The target is a UPF0033 domain-containing protein from Streptobacillus.

Target sequence: MIEECFGEICPIPFLKFEKIFKEINTGENFTIIVDHSCAKVKIENFCKNKNIRFKIFEPINGIWEITVWK

Starting antibody Fv, with heavy (HC) and light (LC) chains each numbered sequentially: VH: DVHLQESGPGLVKPSQSLSLTCYVTGYSITSEYLWTWIRQFPGNKLEWMGYIDDDGDTIYNPSLKNRISITRDTSKNQFFLKLNSVTAEDTASYYCAALNRRPSPEGDYWGQGTTLTVSS VL: QIVLTQSPAIMSASPGEKVTLTCSASSTIHPVFIYWYQQKPGSSPKLWIYSASNLASGVPARFSGSGSGTSYSLTISSLEAEDGASYFCHQFLYLSITFGGGTKLEIK

Structure prediction before any mutation:
Amino acid sequence: MIEECFGEICPIPFLKFEKIFKEINTGENFTIIVDHSCAKVKIENFCKNKNIRFKIFEPINGIWEITVWK
Amino acid sequence: DVHLQESGPGLVKPSQSLSLTCYVTGYSITSEYLWTWIRQFPGNKLEWMGYIDDDGDTIYNPSLKNRISITRDTSKNQFFLKLNSVTAEDTASYYCAALNRRPSPEGDYWGQGTTLTVSS
Amino acid sequence: QIVLTQSPAIMSASPGEKVTLTCSASSTIHPVFIYWYQQKPGSSPKLWIYSASNLASGVPARFSGSGSGTSYSLTISSLEAEDGASYFCHQFLYLSITFGGGTKLEIK
Repeated sequence: MIEECFGEICPIPFLKFEKIFKEINTGENFTIIVDHSCAKVKIENFCKNKNIRFKIFEPINGIWEITVWK
Repeated sequence: DVHLQESGPGLVKPSQSLSLTCYVTGYSITSEYLWTWIRQFPGNKLEWMGYIDDDGDTIYNPSLKNRISITRDTSKNQFFLKLNSVTAEDTASYYCAALNRRPSPEGDYWGQGTTLTVSS
Repeated sequence: QIVLTQSPAIMSASPGEKVTLTCSASSTIHPVFIYWYQQKPGSSPKLWIYSASNLASGVPARFSGSGSGTSYSLTISSLEAEDGASYFCHQFLYLSITFGGGTKLEIK
């Protein structure tokens, strides 16, 4: 599952992230794509604080692909 | 320059496993690429099968996930495809590729492909 | 999973004609993740257009790409005989790598 949040600022991408993470089952994953650093940092910190497995990749400067496993 | 070359048996009997090796030169398979298997069916349709990334994590096409395994040997700079329980529908040309994780005018690196036929 | 649909599967055109190949996605995709490959018989696919509209190295200027949302296209402004090939649209994300069914462009 892929969710694109282009042009969206905090808190919108984080709220979408939380909704998707709540809805997926254990053993599932998704990618959320953000283009604002506040959203990237907020999702990253949430994953670190909750020991959620994630990867972040920046294919182009200022675009972040955040992949999350539940 | 990255060079990739596929090696495999050419012919496999139904219900057996298909095993392919990709020999990589020019860069390490720990480099930031997706080390990928793609197949092309008769009639030219392309199907992404899966990859092993620079960290050694694997992602598979959901349609194949119960039959596919991709592994690597970093000391030999090789990565491998195993596909279990093959049928005639698995007859295809099989490519290994280093897909660039970043948009770039230079693009990706593909092997020349190897044809595999599943026949009794 | 995102499905990329290319129609028609086979297209014929004459040298000098303008040709437009289309790719429809089952859901919205940002153009940065849309790619096109060219493949000639006996060869592996080659990157032709990256991020919807950027030409790969060595691609002739008669080629262009455009699109957004669910609709993407590759255009050849004046067809050359050497342009006969199969063209695949492609979506590339960490969790999802997909190809369209391809359009075979035949030169009359």

All structures and binding effects here are computed predictions, not laboratory measurements.

The first step swaps LC L93I and LC Y94V, and computed binding goes down. In the starting CDR-L3, LC L93 rests on target I2 and I33, while LC Y94 hydrogen-bonds to target K55 and lies against T67 and W69. Valine has neither the hydroxyl nor the reach of tyrosine, which may matter, but the variant has no reliable pose to inspect.

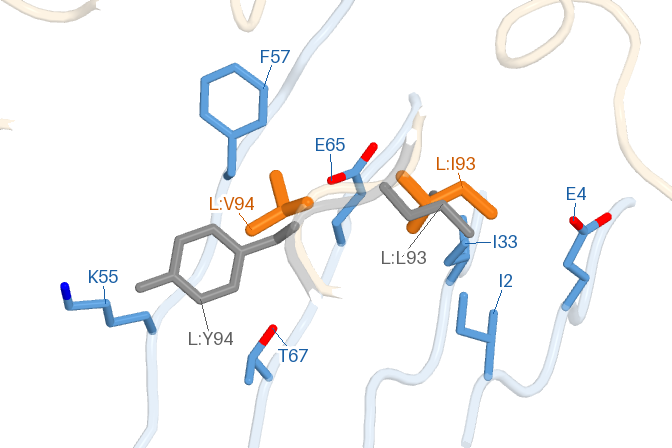
LC L93I and LC Y94V near target I2, I33, K55 and T67, with old side chains gray, new ones orange and target residues blue. The close-ups each come from a single predicted structure, whose polar contacts are dashed; some don't hold up in repeat predictions, and the text doesn't count them.

Pairing LC I29R with LC Y94F also ranks worse than the start. Without its hydroxyl, LC F94 loses the bond to target K55 and only grazes E65, while LC position 29 trades a marginal contact with target E4 for one with F6. The binder shifts, suggesting that one or both swaps disturb its seating.

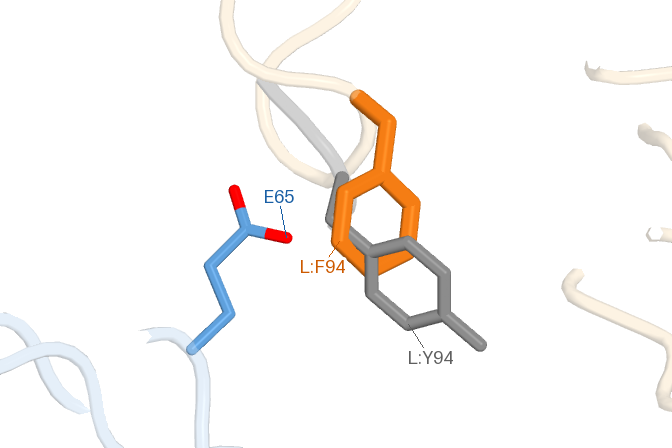
LC Y94F beside target E65, with the old binder superimposed on the new pose.

With HC D57W and LC I29K, computed binding goes down. The CDR-H2 aspartate forms salt bridges with target R53 and K55, whereas tryptophan lies against target F57, T67 and W69 in a shifted pose. LC position 29 skims target E4 either way. The added aromatic packing may not repay the lost charge pairing.

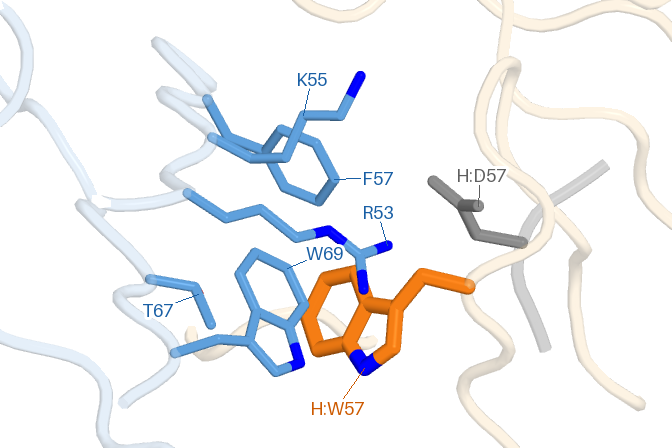
HC D57W among target R53, K55, F57, T67 and W69.

The next step, HC P103A with LC F92R, ranks better. In CDR-H3, alanine keeps the proline's contact with target I60 and makes a main-chain hydrogen bond with target P59, plausibly because removing the ring frees the backbone and supplies an amide hydrogen. LC position 92 has no stable contact before or after, though it could contribute indirectly. Both swaps enter the parent sequence, the design on which further swaps are made.

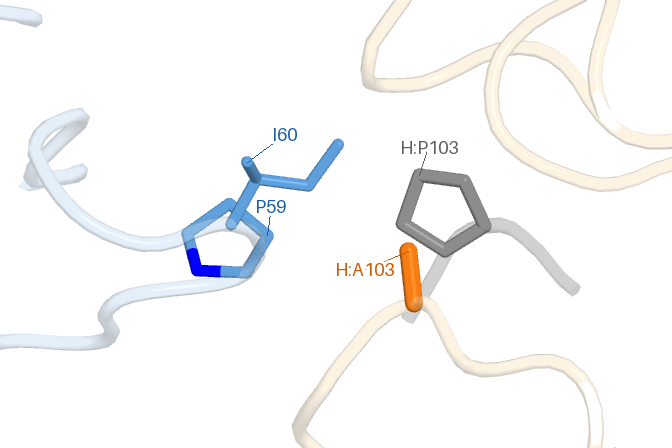
HC P103A beside target P59 and I60.

Combining HC R102Y, LC H30L and LC F33W sends computed binding far down. In the parent sequence, HC R102 hydrogen-bonds to target N61 and the E58 backbone. In CDR-L1, LC H30 contacts target E4 and F6, and LC F33 sits against target I33, P59 and E65. Lost polar bonds or crowding by tryptophan could be responsible, but no dependable pose emerges.

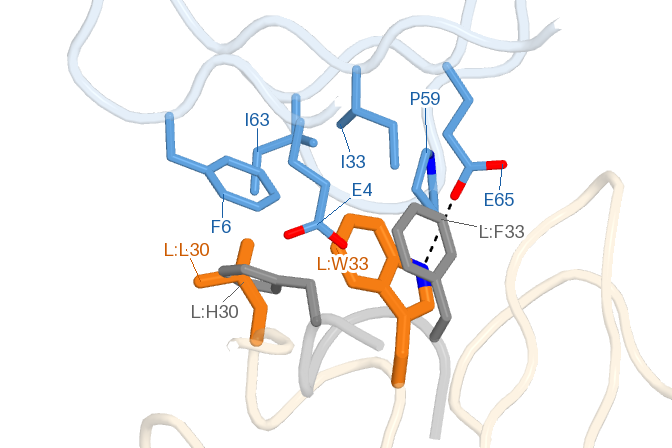
LC F33W and LC H30L near target E4, F6, I33, P59 and E65.

HC N100S together with LC L93T ranks worse. HC position 100 has no lasting contact in either form, and LC position 93 goes from brushing target I2 and E65 to resting on I2. These contacts do not explain the decline.

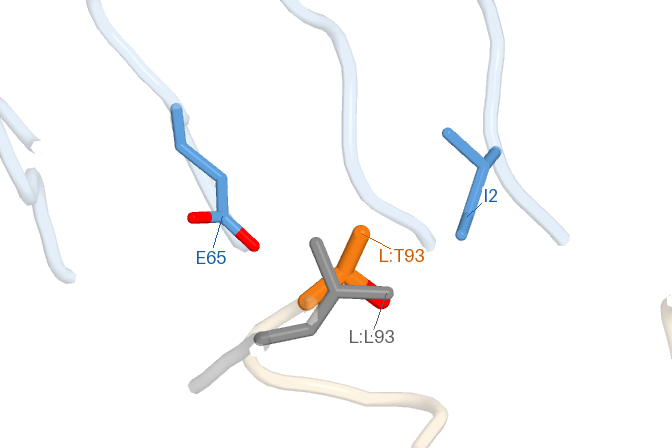
LC L93T with target I2 and E65.

When HC R101G, LC L93T and LC Y94I come together, computed binding goes up. LC I94 keeps the backbone hydrogen bond to target E65 and lies across target K55, I56, F57, E65, I66 and T67, while HC I59 takes over the contact with target W69. A branched aliphatic side chain seems to suit this strand surface, at least in this combination, given the earlier decline with valine.

HC G101 exchanges the arginine's packing on target F57 for a main-chain bond with E58, perhaps helped by glycine's flexibility, and LC T93 makes only glancing contacts. There are losses too, including the HC D55 salt bridge to target K55 and the HC A103 bond to target P59. No swap can be credited alone, and all three are carried forward.

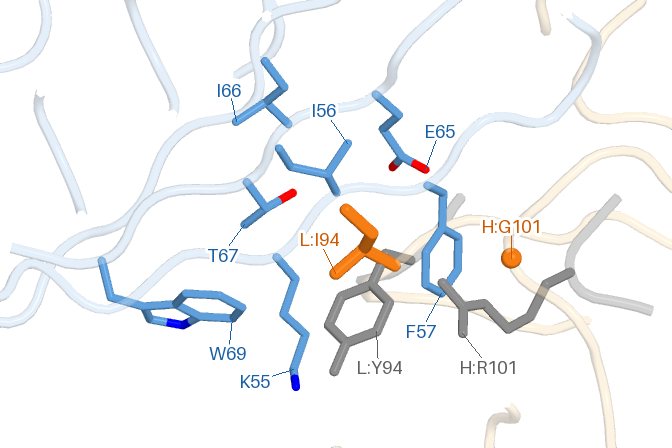
LC Y94I and HC R101G with target K55, I56, F57, E65, I66, T67 and W69.

Swapping HC L34D and LC P31N gives a design that ranks better. In CDR-H1, a leucine against target F57 becomes an aspartate salt-bridged to target K55. HC D57 releases that lysine, HC Y51 settles against it, and LC F33 picks up target F57. The new charge pair is an attractive explanation, but although LC position 31 makes no stable contact either way, it may influence its loop. The parent sequence takes both.

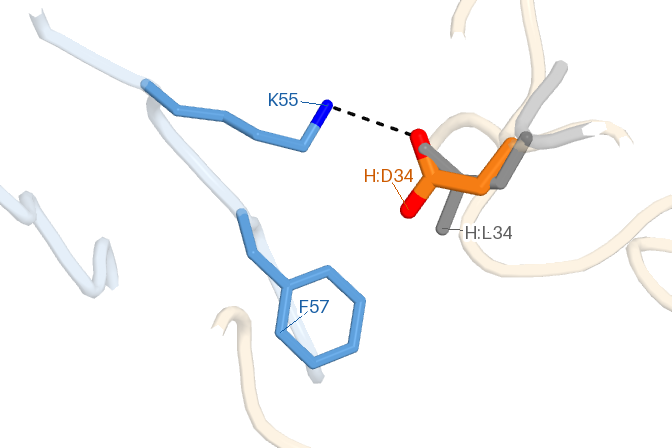
HC L34D beside target K55 and F57.

A step with HC L99W, HC A103P and LC I29L ranks far worse. Of the residues replaced, only HC A103 steadily touches the target, at I60. With no trustworthy pose, I can only suspect that proline or the bulky tryptophan distorts CDR-H3.

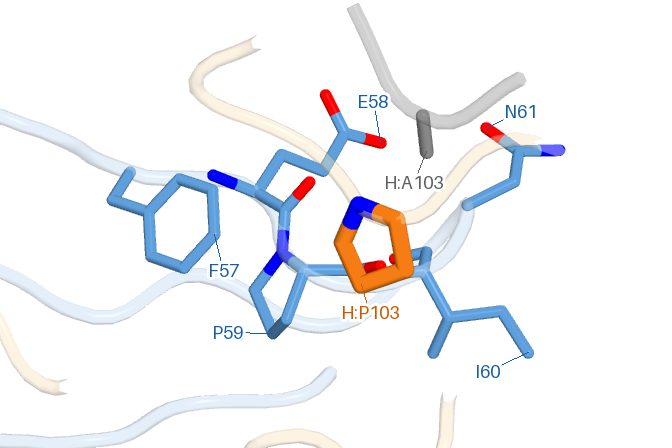
HC A103P near target F57 through N61, with the variant overlaid on the parent's pose.

For HC A103P with LC S96D, computed binding goes down sharply. LC S96 has no consistent target contact, and the variant cannot be placed with confidence. Proline may stiffen the loop beside target I60, or the new charge may unsettle CDR-L3.

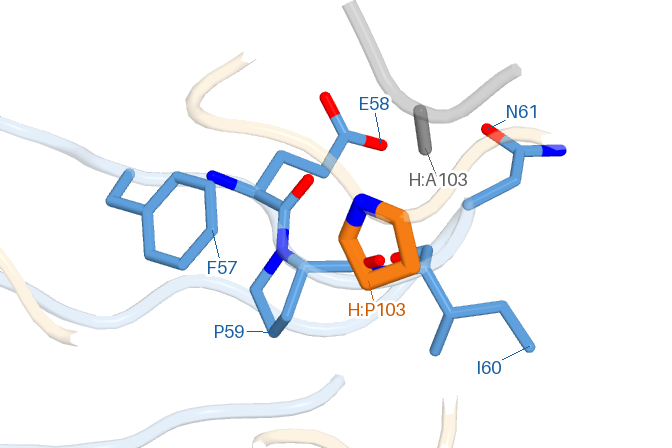
HC A103P beside target P59 and I60, with the variant mapped onto the parent's pose.

HC D54Y plus HC A103P likewise ranks far worse. HC D54 has no stable target contact to lose, and again the pose is uncertain. The recurrence of proline with different partners makes it the stronger suspect.

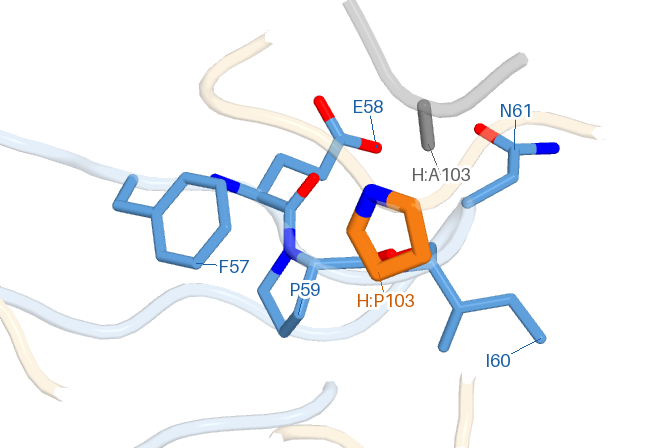
HC A103P and target E58, P59 and I60, with the variant superimposed on the parent's pose.

With LC N31P and LC V32I, computed binding goes a long way down. LC V32 nestles against target P59, I60 and I63, so an extra carbon might crowd that loop. Alternatively, restoring the neighboring proline might constrain CDR-L1. There is no reliable pose to distinguish these ideas.

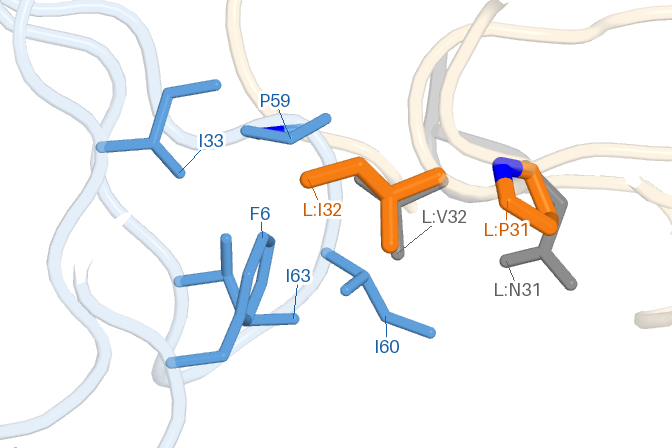
LC V32I and LC N31P near target P59, I60 and I63, with the variant overlaid on the parent's pose.

The combination of HC A103P, LC I29L and LC I97V ranks far worse. Both LC swaps are conservative and replace residues without steady target contacts. That points toward the proline, although the model finds no convincing placement.

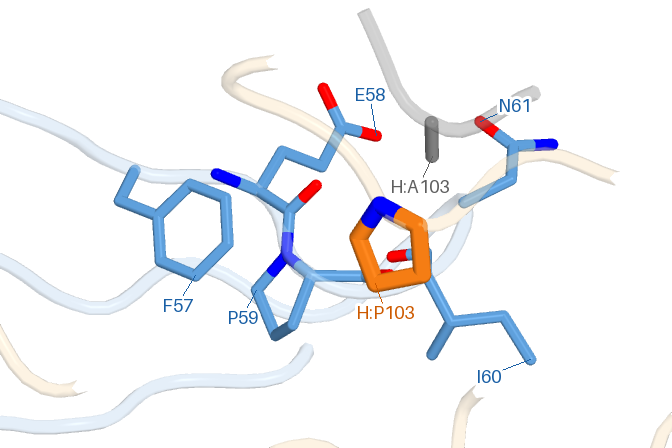
HC A103P with target F57 through N61, with the variant set on the parent's pose.

Taking HC A103P with LC L95T and LC S96D drives computed binding steeply down. HC P103 does lie against target P59 and I60, but the binder shifts: LC Y35 loses its hydrogen bond to the target P59 backbone, LC S51 leaves target I60, and LC R92 leaves target F57. The smaller, more polar LC T95 only brushes target T67, where leucine covers T67 and W69. Both the displacement and the lost packing probably count.

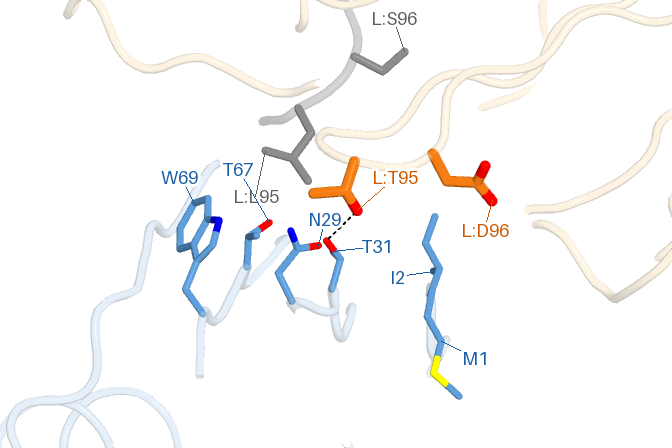
LC L95T and LC S96D near target N29, T31, T67 and W69.

HC A103P with just LC I97V also ranks far worse. No secure pose results, and LC I29L is evidently not needed for such a drop. Proline is never tested alone, but it seems poorly suited to the way this CDR-H3 meets target I60.

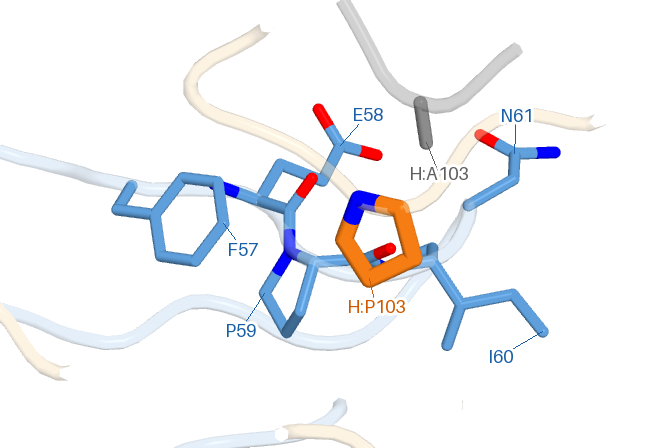
HC A103P near target P59, I60 and N61, with the variant laid over the parent's pose.

The best design is therefore the parent sequence carrying HC L34D, R101G and P103A with LC P31N, F92R, L93T and Y94I. It ranks far better than the start, and its interface is predicted with confidence.

Final sequence: VH: DVHLQESGPGLVKPSQSLSLTCYVTGYSITSEYDWTWIRQFPGNKLEWMGYIDDDGDTIYNPSLKNRISITRDTSKNQFFLKLNSVTAEDTASYYCAALNGRASPEGDYWGQGTTLTVSS VL: QIVLTQSPAIMSASPGEKVTLTCSASSTIHNVFIYWYQQKPGSSPKLWIYSASNLASGVPARFSGSGSGTSYSLTISSLEAEDGASYFCHQRTILSITFGGGTKLEIK

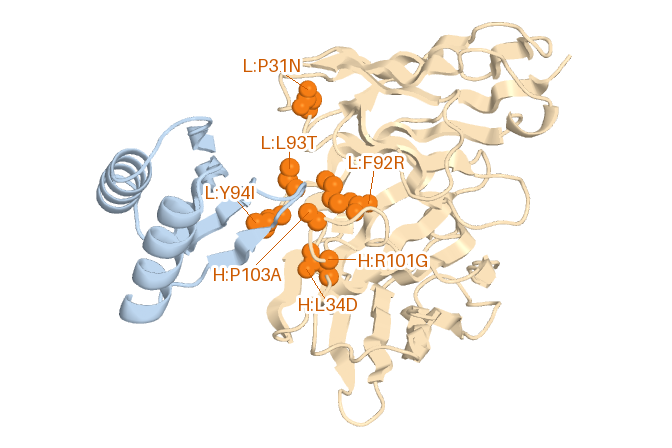
The whole final complex, with the target pale blue, the binder pale orange and side chains that differ from the start as orange spheres.

The predictions favor a binder that meets the target's basic patch with carboxylates: HC D34 and D53 on target K55, and HC D57 on target R53. Along the strands they favor hydrophobic side chains, with LC I94 spanning target K55, F57, E65 and T67, LC L95 and HC I59 against target W69, and the ring of LC F33 on target I33 and F57. The target loop around P59 and I60 appears to want compact residues, HC A103 and LC V32, with LC Y35 and S51 hydrogen-bonding to its backbone. Glycine at HC 101 and asparagine at LC 31 belong to favored combinations, possibly through loop shape.

The clearest thing to avoid is proline at HC 103. More tentatively, since the swaps always come in groups, the predictions disfavor enlarging LC V32 or F33, replacing LC L95 with a small polar residue, and trading the charge of HC D57 for aromatic bulk.